# Fitting a minibinder to the guanylate kinase-like domain of Disks large

One arginine, on a helix of the target, meets both the first strand and the very last residue of a 65-residue minibinder. That target is the guanylate kinase-like domain of Disks large homolog 1 from Caenorhabditis elegans.

Target sequence: VRPVIILGALKDRINDELVNRDPSKFSSCVPHTSRPPREGEVNGRDYYFVNKHNMEEDVKNNLFIEAGQFQNNLYGTSIQSVRDVANQGRHCILDVSGNAIRRLQSNANIQPISIFIKPSSAQQILELDSQLATNRQDDRAMSGEEAQAQYSRCHRIEQTFGDLFTQEISNVHSANDVLSKVYSIIS

Starting binder: GSEVLRVDELRIGDVVVRAAVSREEIVVEIDGERFSITWSPTITSEATEEEAAIILRAHRELKDL

Folding the sequences together gives this model.
Amino acid sequence: VRPVIILGALKDRINDELVNRDPSKFSSCVPHTSRPPREGEVNGRDYYFVNKHNMEEDVKNNLFIEAGQFQNNLYGTSIQSVRDVANQGRHCILDVSGNAIRRLQSNANIQPISIFIKPSSAQQILELDSQLATNRQDDRAMSGEEAQAQYSRCHRIEQTFGDLFTQEISNVHSANDVLSKVYSIIS
Amino acid sequence: GSEVLRVDELRIGDVVVRAAVSREEIVVEIDGERFSITWSPTITSEATEEEAAIILRAHRELKDL
């Protein structure tokens, strides 16, 4: 089952809607870390706990779509973790950059469903965010500055990754319209 | 240290991250707290693990744009 990558505006809200509405169909994947497990943590649930040197080698061998260091330990998302979700028959929801699409294609021969959401203005982003927040009973309002930043980022994403999108969603007027289009593309 | 080349703002889950991008590092602000991350990437400031996850995700987005 193909992983799903939402790009552009409102991706945080859309990812939340997919996972919360349909947890049998959508799931995140288990990350890796080189730190030892803490009390109560379960390997393969909270993290895949691995040796730091081995993880460094796996990152160099292109087995990770992302990795970083914190407090002398590595944290990352492996290609195998994405495959594990796909093998369960669920769409892995990846909150990643467009370069993750290139890595999945090149290093894993995985073709994600990549959906680029490009509202027509920062004001439309604000309106759509408000509607999506209401669906989740979330009081947190997007600022005008955040909306403008998302709008500007849509232009940079389009320029950098426009060749990778499965579908572009634009000319939308409501949150329900956006969600309907997203579900149609995935199905 | 370095001159700020770009500022940005992004949402990671329910968290708004404000960022100042420079040649040597990114400084991010989450709920009024500031954090530093290098281009390797390595988080060099004090943080919780939950904050570190957010910072690493923000860094990946900012690096690509």

The arginine is R153. Every structure and binding effect here is computed, not measured. Each candidate applies its swaps to the baseline, the best binder so far.

## 1. D64Y

Problem: Does D64Y favour binding or disfavour it?

Solution: It strongly disfavours predicted binding. In the binder's tail, D64 hydrogen-bonds to target S97 and N99 and rests against F161. With tyrosine, the binder finds no reliable placement, suggesting that a bulky ring cannot replace the short polar group.

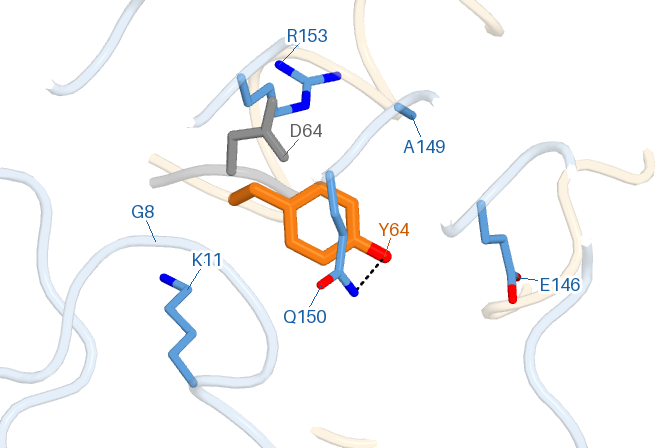
D64Y near target K11, E146 and R153, with the old binder overlaid on the new pose (old side chain gray, new orange, target blue). In every panel, a dashed line is a polar contact in that particular model; a bond that most other predictions lack is treated as absent in the text.

## 2. R11S/E61Y

Problem: Would R11S/E61Y leave binding unaffected?

Solution: No, predicted binding drops sharply. Binder R11 pairs with target E146, and binder E61 with target K11. Both charges disappear and the docking becomes uncertain, though either swap could be responsible.

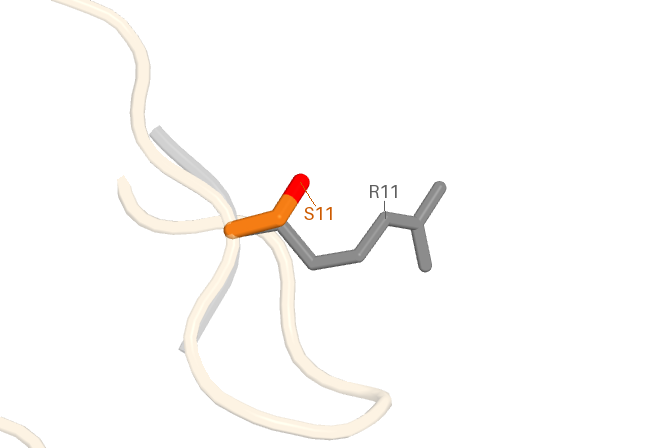
R11S, with the old binder overlaid on the new pose and no target residue close enough to draw.

## 3. R57Y/L65E

Problem: Can R57Y/L65E be regarded as beneficial?

Solution: No, it is predicted to be very detrimental. Binder R57 forms a salt bridge with target D95, while binder L65 lies against target R153, R156 and I157. The candidate has no dependable bound arrangement, perhaps because it sacrifices both a charge pair and a greasy contact.

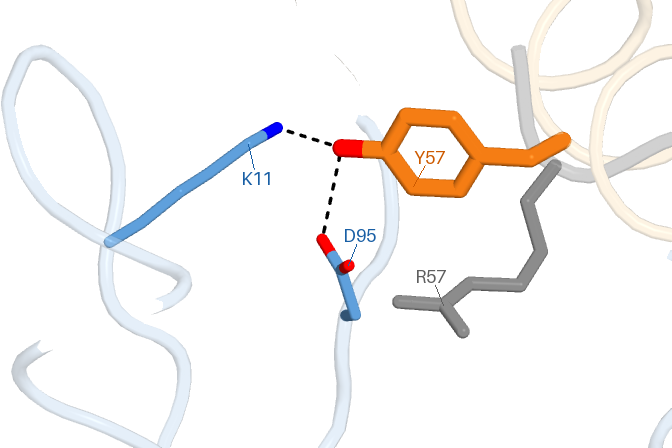
R57Y beside target K11 and D95.

## 4. R60L/E61R

Problem: Is R60L/E61R harmful or helpful to the complex?

Solution: Harmful, in the model. L60 still touches target E66 but lacks arginine's salt bridge to it and hydrogen bond to the D95 backbone. R61 pairs with target D12 and D95, yet faces positive K11, the old glutamate's partner. The new pairs apparently fall short of the losses.

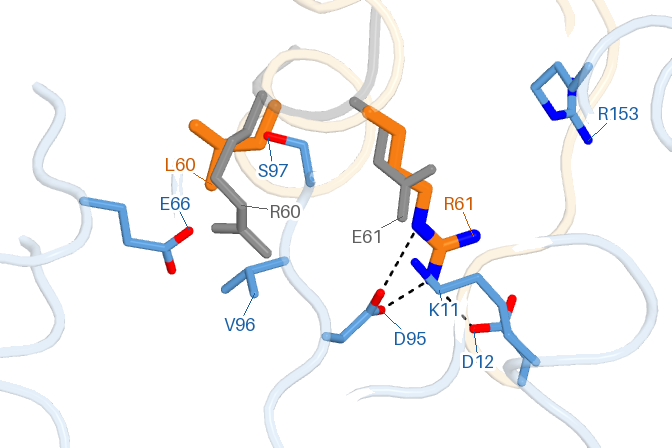
R60L/E61R among target K11, D12, E66 and D95.

## 5. E9I/R60W

Problem: Is E9I/R60W predicted to be the better binder?

Solution: No, it is predicted to be worse. I9 removes a negative charge beside target E145 and E146 but gives up a hydrogen bond to S143. W60 trades its salt bridge for packing along target E66, A67 and G68. Binder P41 also loses its backbone hydrogen bond to target Q69, which may contribute.

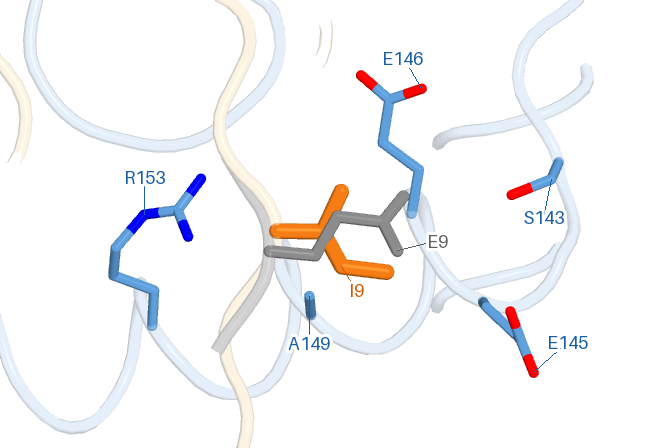
E9I beside target S143, E145, E146 and A149.

## 6. P41G

Problem: Does P41G favour binding or disfavour it?

Solution: It favours predicted binding and becomes the baseline. Glycine gives up proline's contact with target G68 but keeps the backbone hydrogen bond to Q69, and binder L56 now reaches target Y75. A more flexible loop may settle better against this strand.

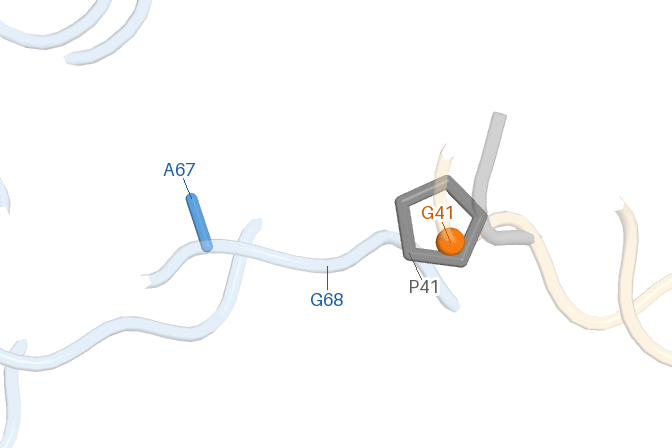
P41G beside target A67 and G68.

## 7. D14P/E61R

Problem: Would D14P/E61R leave binding unaffected?

Solution: Yes, predicted binding is essentially unchanged, and the baseline stays. Proline removes the salt bridge that binder D14 now makes with target R140. R61 exchanges target K11 for D12 and D95 as charge partners. Gains and losses may cancel.

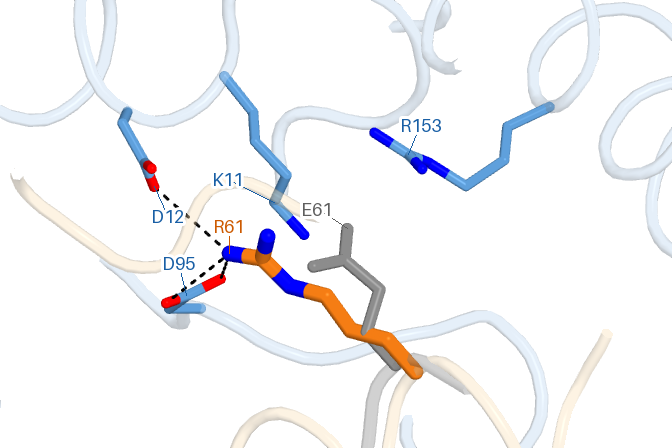
E61R among target K11, D12, D95 and R153.

## 8. D64L/L65W

Problem: Can D64L/L65W be considered beneficial for engaging the target?

Solution: No, the computed effect is severely detrimental, with no trustworthy docking. Leucine cannot reproduce D64's hydrogen bonds to target S97 and N99, and tryptophan may be too large for L65's place beside target I157 and F161.

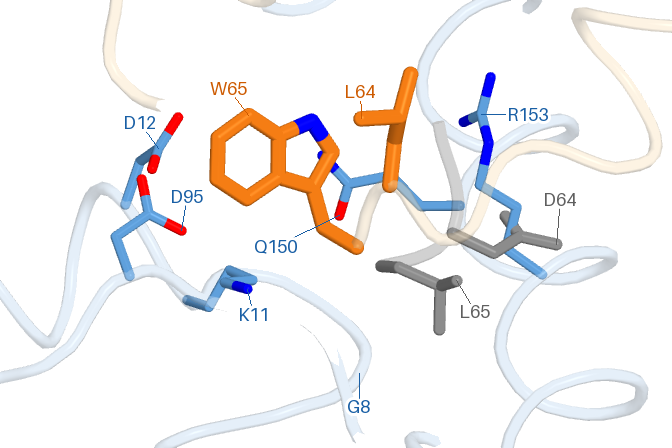
D64L/L65W near target K11, D95 and R153, with the old binder overlaid on the new pose.

## 9. I12Q/T42Q

Problem: Is I12Q/T42Q harmful or helpful?

Solution: Harmful, by prediction. Position 12 only grazes target D12 before and after, and position 42 stays against target Q69, so local contacts explain little. Further away, binder R11 switches its salt bridge from target E146 to D139, and binder E49 loses its hydrogen bond to target Y75.

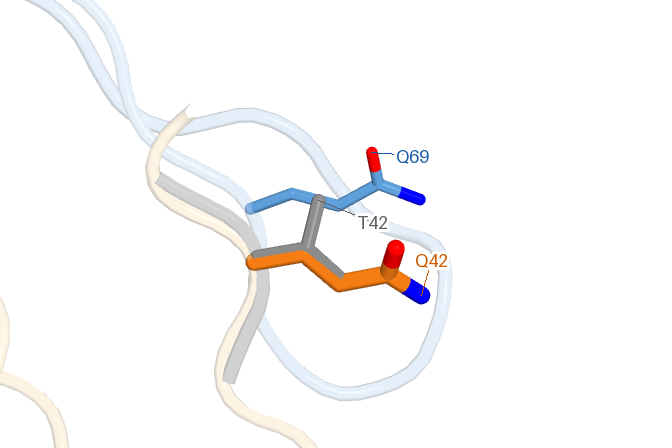
T42Q beside target Q69.

## 10. R60W/E61K

Problem: Is R60W/E61K predicted to bind better?

Solution: Yes, it is predicted to be better, and both swaps carry forward. W60 gives up the salt bridge to target E66 but lies across E66, A67 and G76 and hydrogen-bonds to the A67 backbone. Binder K63 takes over pairing with E66. K61 bridges to target D12 and D95 instead of K11. Neither swap can claim the gain alone.

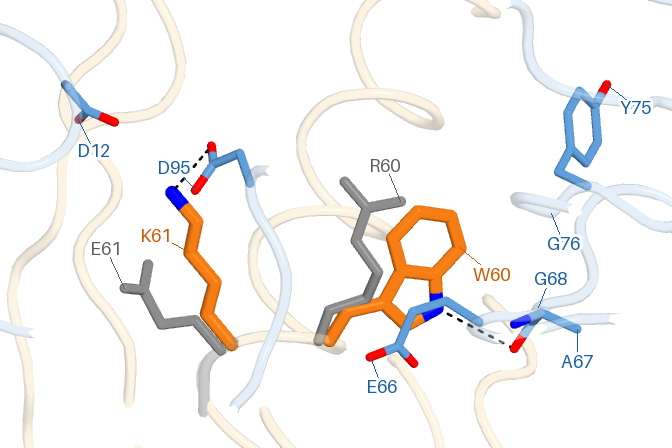
R60W/E61K among target D12, E66, A67, G76 and D95.

## 11. T42S

Problem: Does T42S favour binding or disfavour it?

Solution: It disfavours modelled binding. Threonine sits against target Q69, whereas serine hardly reaches it. The missing methyl group probably supplies useful packing or steadies the binder's loop.

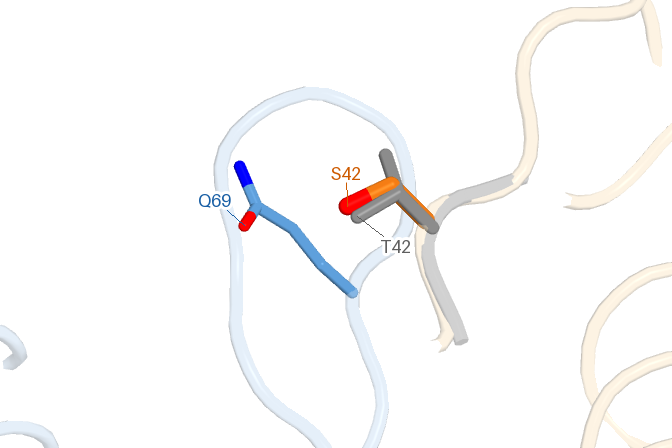
T42S beside target Q69.

## 12. E9L/W60Y

Problem: Would E9L/W60Y leave binding unaffected?

Solution: Yes, the prediction barely moves, so neither swap is kept. L9 contacts target E145 and E146 without glutamate's repulsion. Y60 still covers target E66 and A67, with its hydrogen bond moving to the Y75 backbone. One aromatic ring may largely stand in for another.

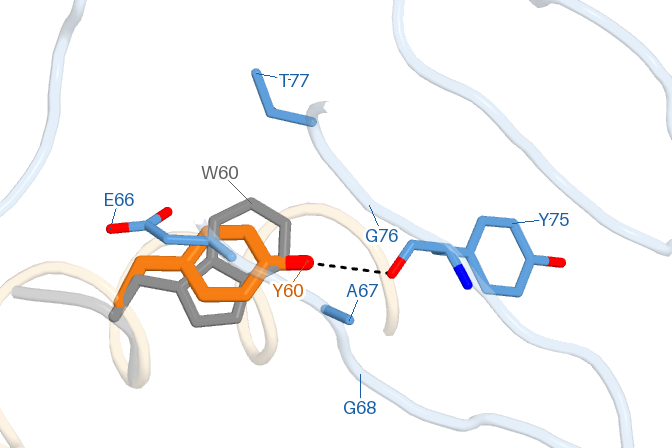
W60Y beside target E66, A67 and Y75.

## 13. G41K/A52M

Problem: Can G41K/A52M be regarded as beneficial?

Solution: No, it is predicted to be highly detrimental, leaving the binder's placement uncertain. In the baseline, G41 bonds to the backbone of target Q69, and A52 nestles against target F70. Longer side chains may crowd this close approach.

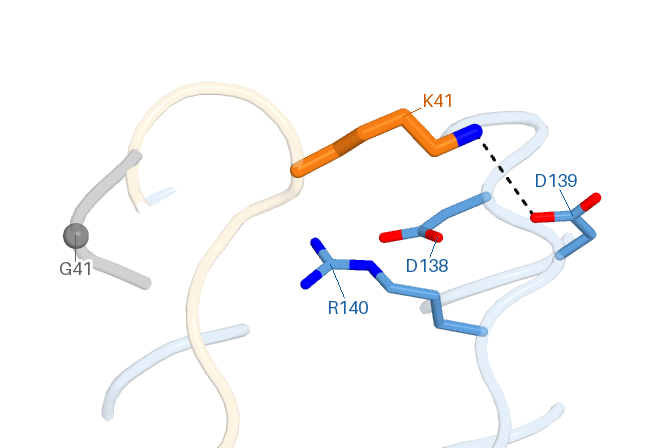
G41K near target D138, D139 and R140, with the old binder overlaid on the new pose.

## 14. R18N/E50W

Problem: Is R18N/E50W harmful or helpful to the complex?

Solution: Very harmful, as computed. N18 loses arginine's salt bridge to target E145, and binder K63 loses its bridge to target E66. Position 50 has no lasting target contact either way. These changes do not readily explain so large a drop.

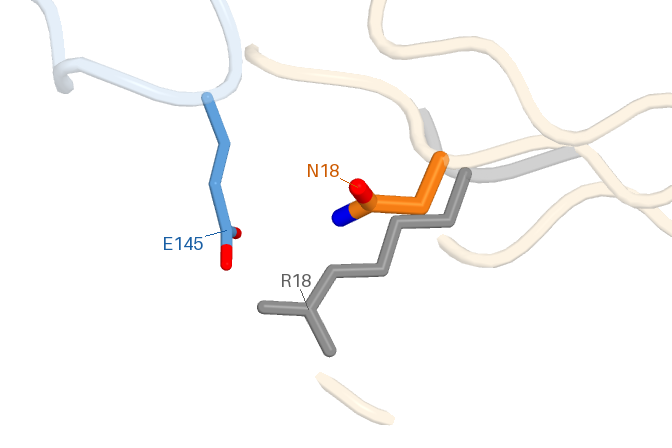
R18N beside target E145.

## 15. D8Q/D14E

Problem: Is D8Q/D14E predicted to be the better binder?

Solution: No, it is predicted to be far worse, without a reliable bound position. Binder D8 pairs with target R153 and R156, and binder D14 with target R140. Since E14 keeps its charge, neutralising D8 is the likelier cause, though it is not tested alone.

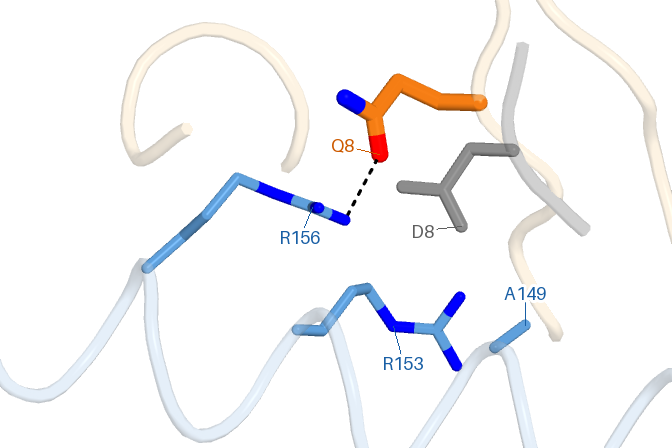
D8Q beside target A149, R153 and R156.

## 16. L56F/K61E

Problem: Does L56F/K61E favour binding or disfavour it?

Solution: It favours predicted binding and becomes the baseline. Where leucine touches target G68 and Y75, F56 also reaches Q69 and F70. A flat ring plausibly suits this patch, where glycine leaves room beside aromatic neighbours. The restored E61 pairs with target K11 and R153 in place of D12 and D95.

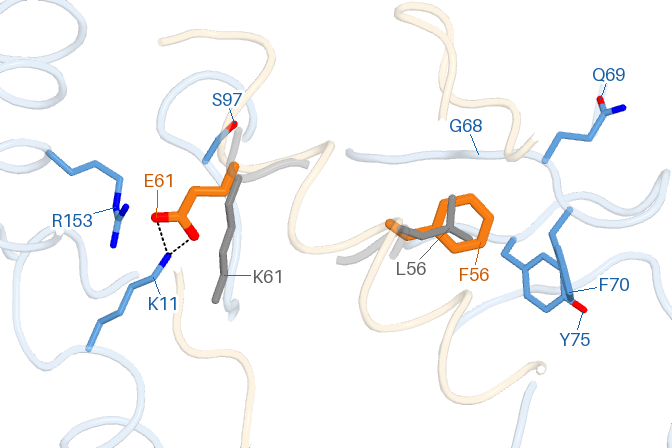
L56F/K61E among target K11, G68, F70, Y75 and R153.

## 17. E9L/D14R

Problem: Would E9L/D14R leave binding unaffected?

Solution: No, predicted binding rises slightly, and both swaps are kept. L9 rests against target E145 and E146 and retains its backbone hydrogen bond to R153. Position 14 goes from brushing target R140 to sitting near positive R136, hardly an obvious advantage. Less repulsion at position 9 may help, but the swaps are not separated.

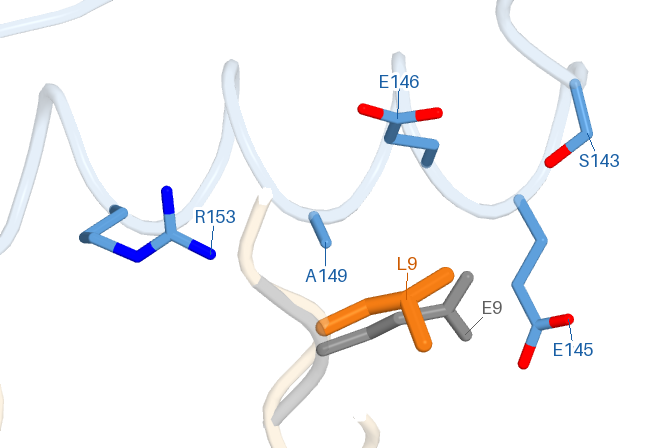
E9L beside target E145, E146 and R153.

## 18. F56L/W60R

Problem: Can F56L/W60R be considered beneficial?

Solution: No, the model finds it detrimental. L56 loses the ring's contacts with target Q69 and F70. R60 leaves target A67 but regains the E66 salt bridge and the hydrogen bond to the D95 backbone, apparently too little to compensate.

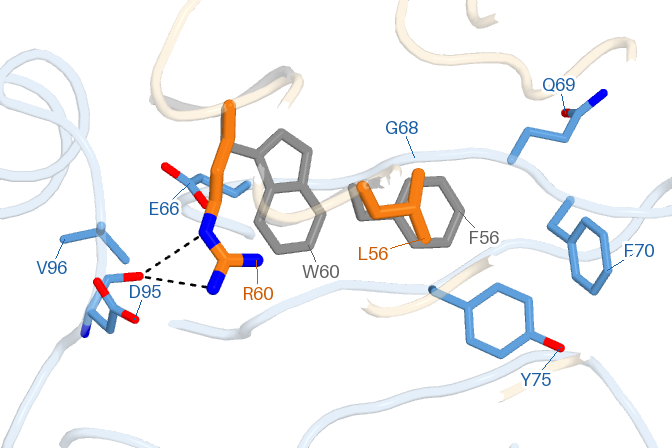
F56L/W60R among target E66, Q69, F70 and D95.

## 19. W60R

Problem: Is W60R alone harmful or helpful?

Solution: Neither; it is predicted to be roughly neutral, and W60 stays. Arginine still touches target E66 and bonds to the backbone of D95 instead of A67. This points to F56L as the main cause of the previous candidate's decline.

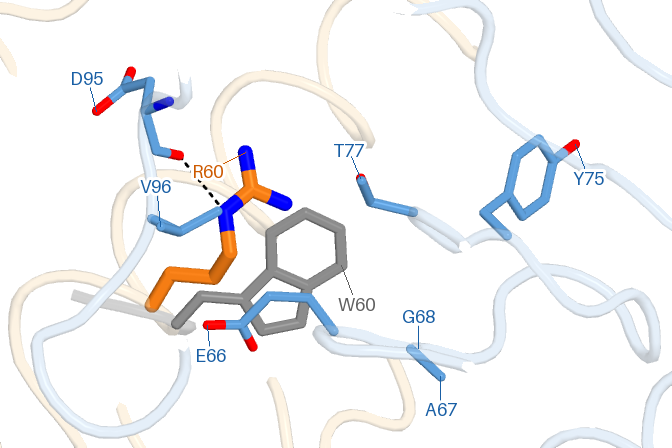
W60R beside target E66, A67 and D95.

## What this target wants

The best design is candidate 17, which carries E9L/D14R/P41G/L56F/R60W. It is predicted to bind far better than the start, with a confidently modelled interface.

Final binder: GSEVLRVDLLRIGRVVVRAAVSREEIVVEIDGERFSITWSGTITSEATEEEAAIIFRAHWELKDL

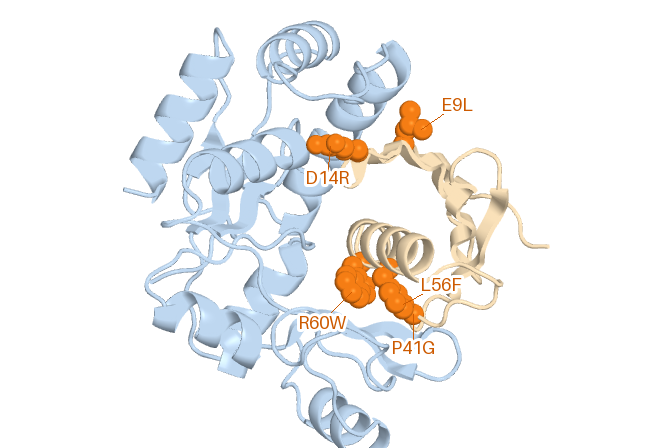
The final complex, with the target pale blue, the binder pale orange and side chains that differ from the start as orange spheres.

The predictions favour a close fit around target G68, Q69, F70 and Y75. The clearest evidence supports glycine at binder position 41, threonine at 42 and phenylalanine at 56. Backbone hydrogen bonds from binder G41 and I43 hold the loop to target Q69, with the small binder A52 against target F70.

Around that patch, the favoured designs keep complementary charges: binder D8 with target R153 and R156, R11 with target E146, E49 with target R35 and R38, and R57 with target D95. Support here comes from paired swaps, and E49 is never varied. In the tail, the predictions favour a short, hydrogen-bonding D64 beside a medium-sized hydrophobic L65.

Other binder positions allow more choice. Position 60 accepts tryptophan or arginine, position 61 finds partners with either charge, and leucine suits position 9. The changes to avoid, on these predictions, are enlarging the tail residues, lengthening 41 and 52 together, shrinking 42 or 56, and stripping away the anchoring charges.